How can a small helical binder grip a surface where greasy side chains lie among long, charged ones? That is the problem posed by this site, rich in leucine, isoleucine, arginine and lysine, on an HTH merR-type domain-containing protein from Metabacillus indicus. All structures and binding outcomes here come from calculation, with no experimental measurement behind them.

Target sequence: MGLRIGQVAKLSGLSVRTIDYYTSCKLLQVERSSSNYRLYSDDVLETLKKISILKQQRLTIAEIRKELFLEKKTEIGNRMSDDTNCRMRLQRKISRLNQVLESASEEERNLVYKELEDRISGIMARLKNR

Starting binder, a 79-residue minibinder: SMSLKEIIREFREIAEAFGGDDMPDEIRRELDRLQREVARPDPDEEDISRRMAKTMARAIMNLPPEDQVDMLSAMESLV

Predicted complex (target, then binder):
Amino acid sequence: MGLRIGQVAKLSGLSVRTIDYYTSCKLLQVERSSSNYRLYSDDVLETLKKISILKQQRLTIAEIRKELFLEKKTEIGNRMSDDTNCRMRLQRKISRLNQVLESASEEERNLVYKELEDRISGIMARLKNR
Amino acid sequence: SMSLKEIIREFREIAEAFGGDDMPDEIRRELDRLQREVARPDPDEEDISRRMAKTMARAIMNLPPEDQVDMLSAMESLV
């Protein structure tokens, strides 16, 4: 018996987008239906609660993924390759910004903050005008 | 399309998912203020939007490097 993403959102109190994000990060087990929608396993609500607890313990998404993986008897890691590659490219971009921030002058740090602010403003404008 | 109120709600949920207890009180209080202000009958949407973008940028940069890209990606995935 699987749950659709909207049911998971309603029962967990999380947004559909947050659940979709955790799915793309391979934190949640999901099955593919022949009708092109996702069905989450029966224990998804327990898994989401574990994610919340581990975030409160200051684990990163990567550390949470490892912890959840170790708790399960799993031998299949290769199903995650496409999403992992996309996240690694984006992670490299942000890591370069972090390196600049850690070694940067106050002026350089302010430029990075302004660049992020502008990008977020653009996201908000696109969401309002979709 | 999303109203500004809906955008702030979604962004706040993302910030809570990534920051949790590690979110600085200063950022949490500003998010609280923005959420209250956007719920008023005649909100100053341009001011609220600018402050929300600034606050989210601060929230991202306050995360460990691994989480920064994930948080920005979550916001971009709403589009």
């Amino acid at each position: 018996m699987g749950l659709r993403i909207g049911q998971v959102a309603k029962l967990s109190g999380l947004s559909v987008r947050t659940i979709d994000y955790y799915t793309s990060c391979k934190l949640l087990q999901v099955e593919r239906s022949s009708s092109n929608y996702r069905l989450y396993s029966d224990d998804v609500l327990e898994t989401l609660k574990k994610i919340s607890i581990l975030k409160q313990q200051r684990l990163t998404i990567a550390e949470i993924r490892k912890e959840l993986f170790l708790e399960k008897k799993t031998e299949i890691g290769n199903r995650m390759s496409d999403d992992t590659n996309c996240r690694m490219r984006l992670q490299r971009k942000i890591s370069r910004l972090n390196q600049v921030l850690e070694s940067a002058s106050e002026e350089e740090r302010n430029l990075v903050y302004k660049e992020l602010e502008d990008r977020i403003s653009g996201i908000m404008a696109r969401l309002k005008n979709r | 399309s999303m109203s500004l109120k809906e955008i702030i709600r979604e962004f706040r949920e993302i910030a809570e998912a990534f920051g949790g207890d590690d979110m600085p009180d200063e950022i949490r209080r500003e998010l609280d203020r923005l959420q209250r202000e956007v719920a008023r009958p005649d909100p100053d949407e341009e001011d609220i939007s600018r402050r929300m973008a600034k606050t989210m940028a601060r929230a991202i940069m306050n995360l460990p490097p691994e989480d920064q890209v994930d948080m920005l990606s979550a916001m971009e995935s709403l589009v």

Each variant is made from the running best and compared with it. Edits are always in the binder.

## Variant 1

Q: What does E10→L do in helix 1?

A: Predicted binding is essentially unchanged. Neither glutamate nor leucine holds a steady contact with the target here, so the added hydrophobic surface apparently goes unused.

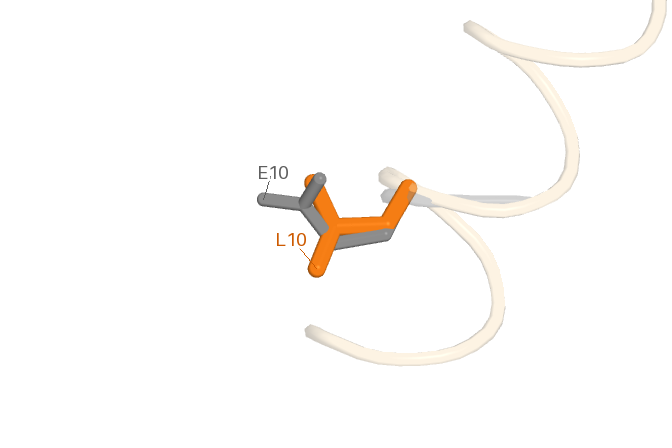
E10→L with the old binder overlaid on the new pose, old side chain gray and new orange; target residues, blue in close-ups, are too distant to appear. The close-ups each come from a single predicted structure, whose polar contacts are dashed; the discussion ignores those that don't recur across predictions.

## Variant 2

Q: What follows from G19→A in helix 1 with P65→E and S77→A in helix 4?

A: The modelled interface improves, and all three edits enter the running best. P65 rested against target N98, whereas E65 hydrogen-bonds to Q91 and S95 and lies against I94 and S95. Positions 19 and 77, previously without steady partners, now graze target R65 and R79/M80 respectively. Binder F18 also gains target F69, and binder L72 gains L90. The new hydrogen bonds plausibly help, but no edit can be credited alone.

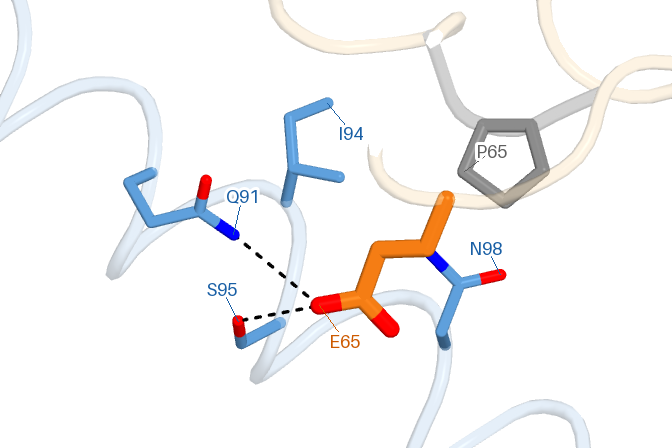
P65→E with target Q91, I94, S95 and N98.

## Variant 3

Q: How does D70→Y fare in helix 4?

A: The modelled interface holds about level. Aspartate's salt bridge with target R87 gives way to faint tyrosine contacts with M80 and R87, suggesting that this bridge is dispensable.

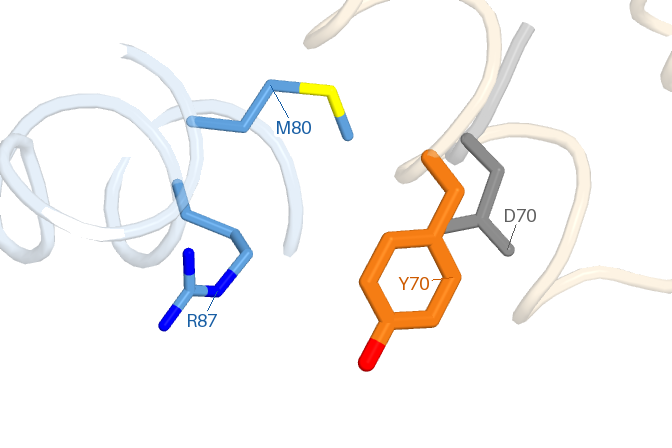
D70→Y with target M80 and R87.

## Variant 4

Q: What happens with M75→R in helix 4?

A: The edit is predicted to weaken binding. Methionine sits against target I120, while arginine shifts to I123. Binder F11 picks up I120 and binder S73 hydrogen-bonds to R87, but a charge among these isoleucines probably costs more than those gains repay.

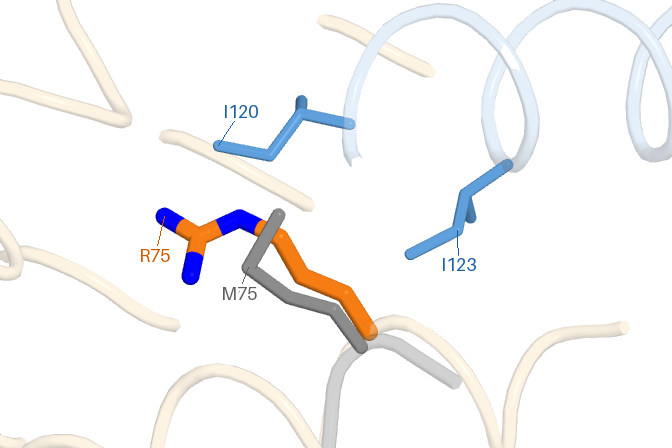
M75→R with target I120 and I123.

## Variant 5

Q: And E76→F, one position along?

A: Predicted binding stays much the same. Glutamate forms a salt bridge with target R119 and touches I123; phenylalanine leans on both. Nonpolar contact with the arginine's long side chain may offset the lost charge pair.

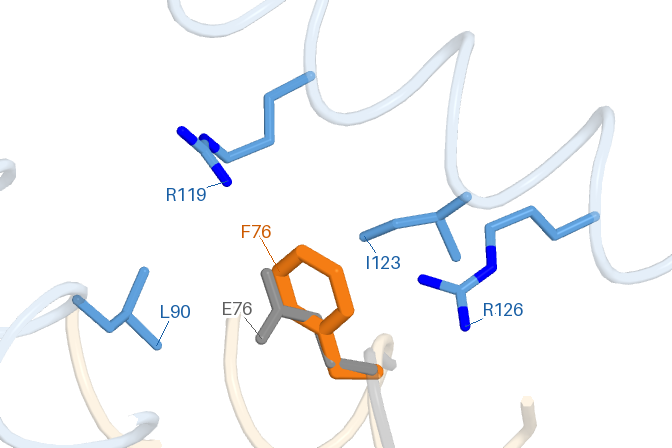
E76→F with target L90, R119, I123 and R126.

## Variant 6

Q: What comes of combining E13→R, R58→P and D70→E, in helices 1, 3 and 4?

A: Together they leave the modelled interface about as it was. R13 gives up the salt bridge to target K73 and only skims Q29; binder E10 loses its own bridge to K73, formed in the running best. P58 still meets target Y113, and E70 still pairs with R87. Gains elsewhere, including a bridge from binder K54 to target E117, may balance the losses.

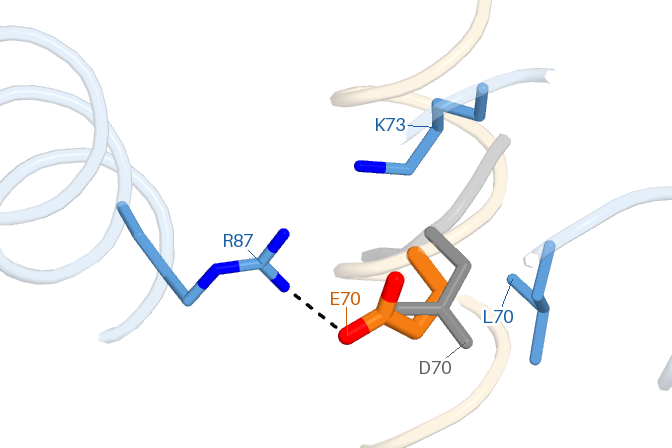
D70→E with target L70, K73 and R87.

## Variant 7

Q: What does D70→E do alone?

A: It makes no appreciable difference to predicted binding. The longer acid keeps the bridge to target R87 and adds one to K66, perhaps worth little because water competes for such pairs.

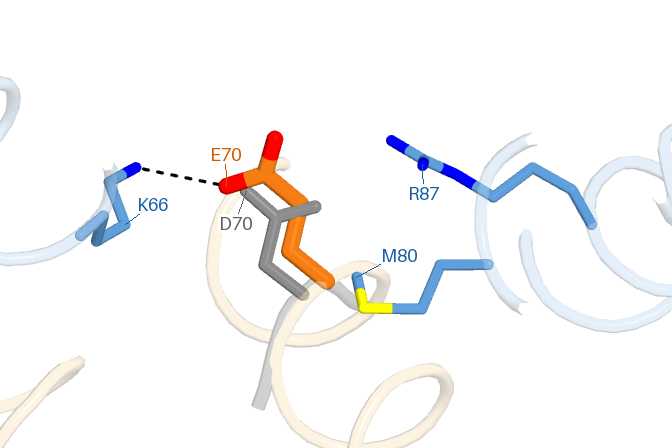
D70→E with target K66, M80 and R87.

## Variant 8

Q: How does S73→D fare in helix 4?

A: The modelled interface deteriorates. Serine only brushes target R87 and L90, while aspartate forms a salt bridge with R87. Meanwhile binder E65 loses its hydrogen bond to Q91 and its contact with I94. A charge near L90 may be awkward enough to shift the helix.

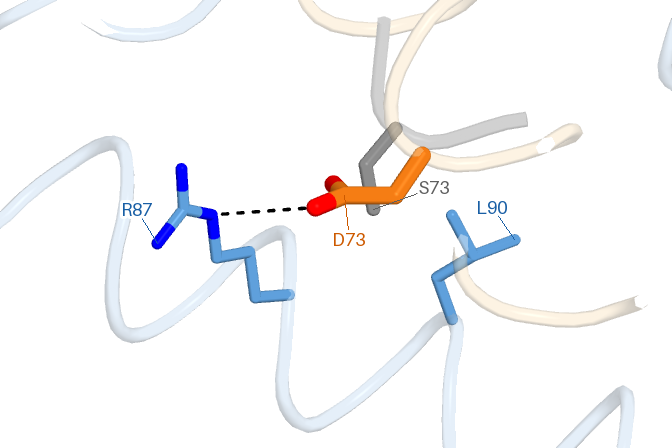
S73→D with target R87 and L90.

## Variant 9

Q: What about S1→D at the N-terminus, E16→Q in helix 1 and Q68→S in helix 4?

A: Predicted binding is weaker. D1 touches target K128 and N129 and still hydrogen-bonds to the R130 backbone, but serine's backbone-to-backbone pairing is gone. Q16 drops the salt bridge to target K26. The short S68 loses the hydrogen bond to N98 and scarcely reaches I94. Any of these losses could contribute.

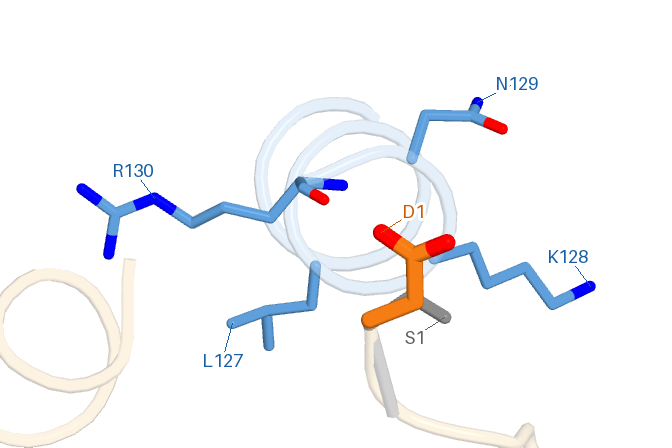
S1→D with target L127, K128, N129 and R130, the old binder overlaid on the new pose.

## Variant 10

Q: What results from M56→H in helix 3 with L72→A and A77→K in helix 4?

A: This combination is predicted to weaken binding. H56 retains little of methionine's contact with target I120. A72 still meets L90, though with a much smaller side chain, and binder E65 slips off I94. K77 gains a salt bridge with target D83, but the thinner hydrophobic packing probably outweighs it.

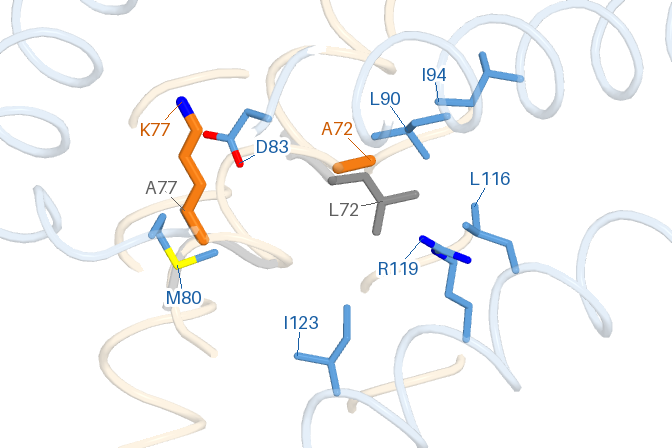
L72→A and A77→K with target M80, D83, L90, I94, L116, R119 and I123.

## Variant 11

Q: What does A53→W do in helix 3?

A: The modelled interface deteriorates. Tryptophan keeps alanine's partners, target I120 and S121, and adds M124, while further contacts appear elsewhere. The contacts do not explain the decline, though the ring may be too bulky for a close fit.

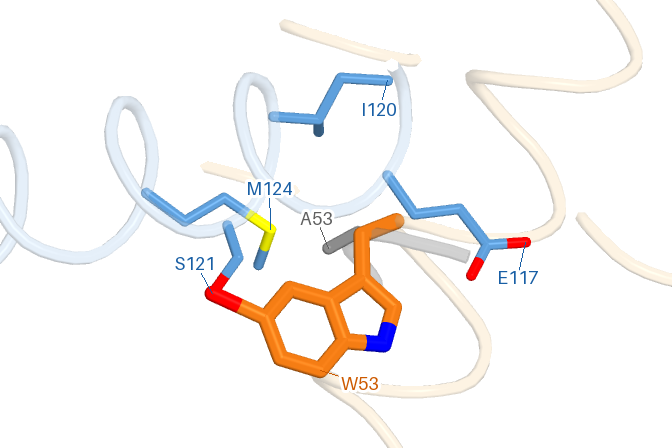
A53→W with target E117, I120, S121 and M124.

## Variant 12

Q: How does S73→M fare in helix 4?

A: It is predicted to strengthen binding and joins the running best. Where serine hardly reached the target, methionine nestles among M80, C86, R87 and L90. Binder L72 also gains target I94, and binder D21 pairs with target R65. A flexible, nonpolar chain seems to fill a largely hydrophobic hollow, which would also explain why aspartate does poorly here.

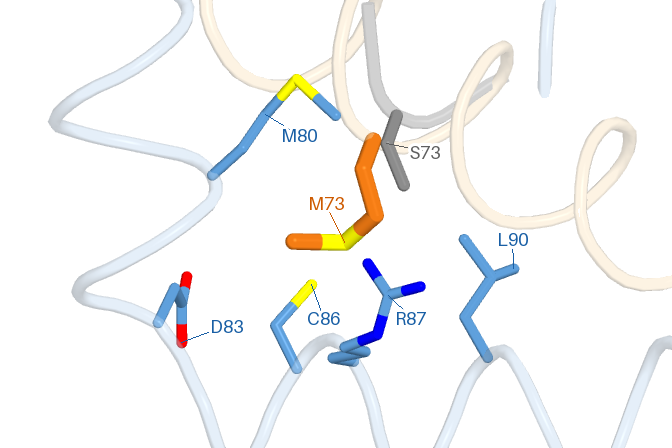
S73→M with target M80, D83, C86, R87 and L90.

## Variant 13

Q: What happens with F18→D in helix 1?

A: Predicted binding is far weaker. Phenylalanine lies against target K66, while aspartate makes only glancing contact despite its opposite charge. Binder E13 and D21 lose their bridges to target K73 and R65, and binder R58 leaves Y113. The ring may hold this part of the binder in position.

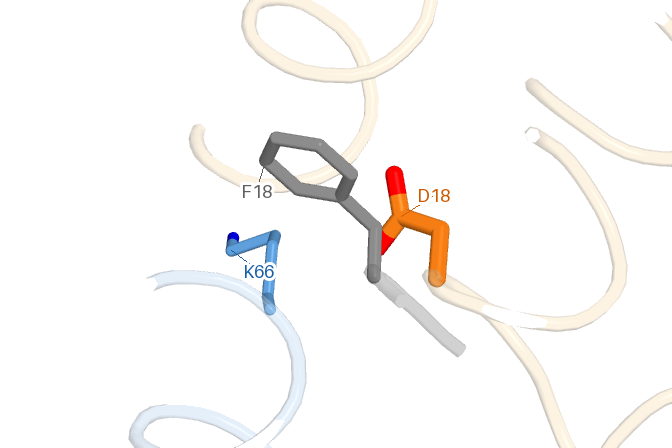
F18→D with target K66.

## Variant 14

Q: What does R58→Y do in helix 3?

A: Little changes in predicted binding. Tyrosine rests against target Y113 as arginine does, although binder A57 loses E117. With proline also tolerated in variant 6, this position appears undemanding.

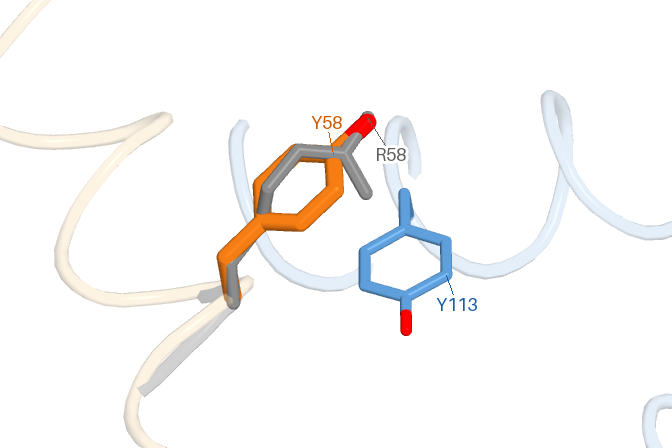
R58→Y with target Y113.

## Variant 15

Q: What follows from K54→R in helix 3 with E65→P and D70→L in helix 4?

A: The modelled interface deteriorates. R54 keeps lysine's contact with target E117, and L70 trades the R87 bridge for contact with M80. P65 cannot make the hydrogen bonds to Q91 and S95, and only grazes I94 and N98. Binder L72 also loses I94. Position 70 has tolerated other edits, so suspicion falls on the proline, though it is not isolated.

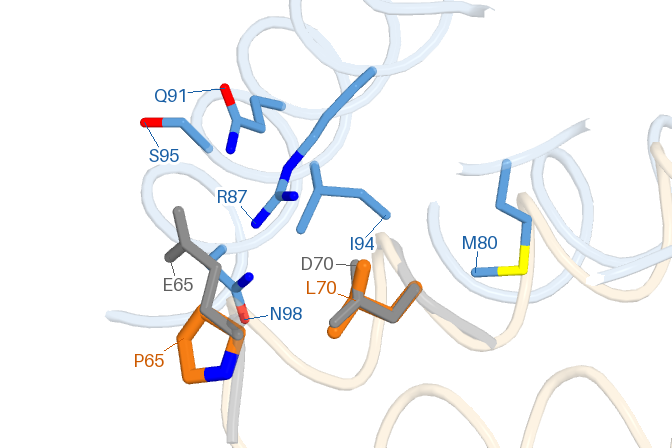
E65→P and D70→L with target M80, R87, Q91, I94, S95 and N98.

## Variant 16

Q: What does E65→H do alone?

A: Predicted binding is weaker. Histidine settles against target N98, giving up glutamate's contacts with Q91, I94 and S95, and binder L72 loses I94 and L116. This suggests that glutamate's hydrogen bonds help seat helix 4.

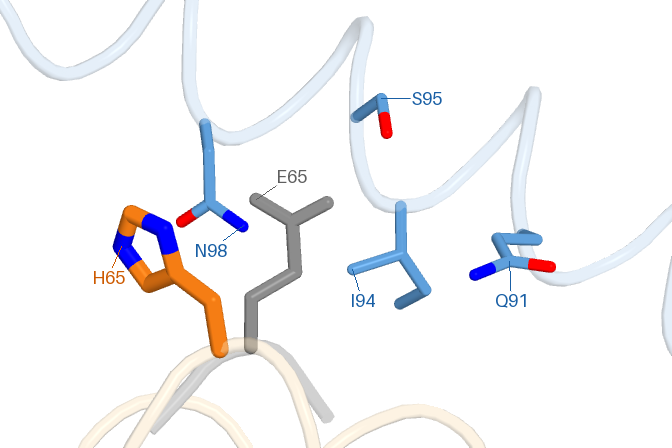
E65→H with target Q91, I94, S95 and N98.

## Variant 17

Q: What comes of E10→K in helix 1 with M52→L and K54→R in helix 3?

A: The set is predicted to weaken binding. K10 loses the bridge to target K73, which it could now repel, while L52 and R54 keep their respective partners, M124 and E117. Elsewhere, binder D21, A53 and L72 lose target R65, S121 and L116. The cause is uncertain, since variant 6 loses the same K73 bridge without evident harm.

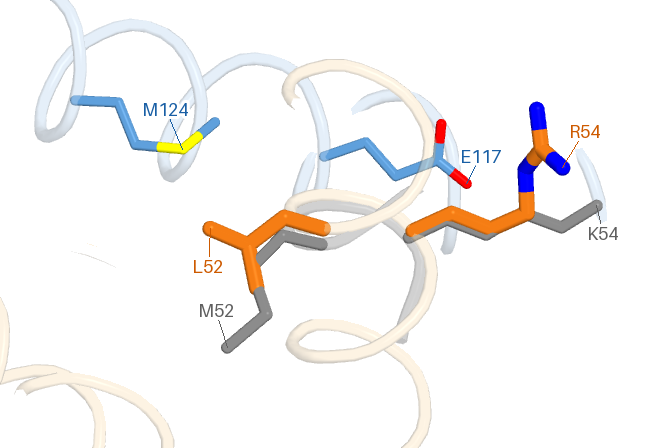
K54→R and M52→L with target E117 and M124.

## Variant 18

Q: How does F11→Q fare in helix 1?

A: The modelled interface is roughly unaffected. Phenylalanine sits against target M124 and L127, while glutamine only skims I120, I123 and M124. The contacts do not explain why this loss is tolerated.

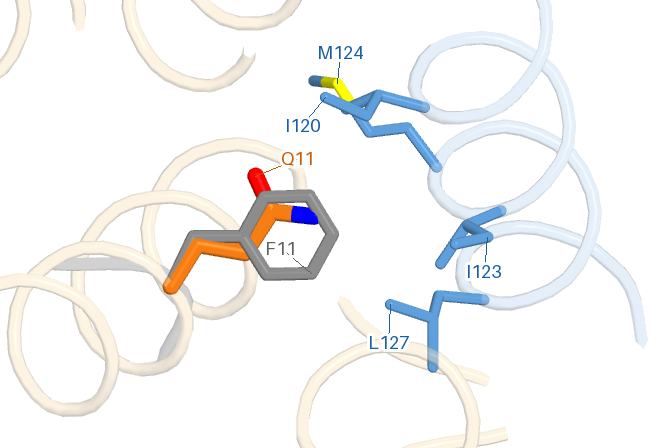
F11→Q with target I120, I123, M124 and L127.

## The overall best

Variant 12, carrying G19→A, P65→E, S73→M and S77→A, is the overall best. Its predicted binding is far stronger than the starting binder's, and its interface is modelled with confidence.

Final sequence: SMSLKEIIREFREIAEAFAGDDMPDEIRRELDRLQREVARPDPDEEDISRRMAKTMARAIMNLPEEDQVDMLMAMEALV

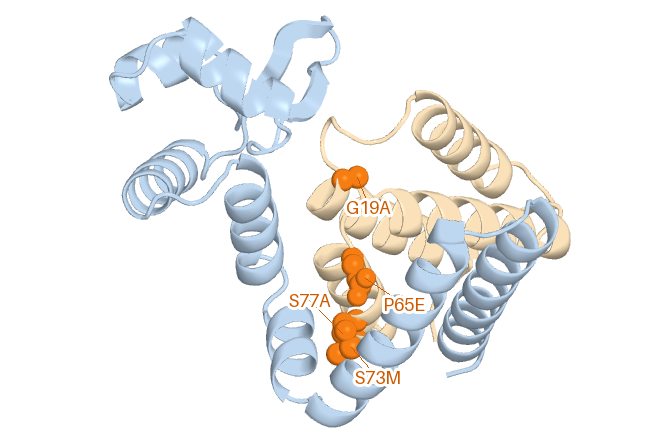
The final complex, target pale blue and binder pale orange, with side chains that differ from the start as orange spheres.

## What this target wants

The predictions favor a hydrophobic centre carried by binder helices 3 and 4. They favor a flexible nonpolar chain at binder 73, reaching target M80, C86 and L90, methionine at 75 against target I120, and a small residue at 53. Binder M56 and L72 look worth keeping, although they were changed only in combination.

Around that centre, the predictions favor phenylalanine at binder 18 against target K66, and glutamate at binder 65, hydrogen-bonding to target Q91 and S95. Binder positions 11, 58, 70 and 76 tolerate the single edits tried.

They disfavor aspartate at binder 18 or 73, arginine at 75, tryptophan at 53 and histidine at 65. An added salt bridge alone is a poor guide here: in these models, a suitable fit to the nonpolar surface appears to matter more.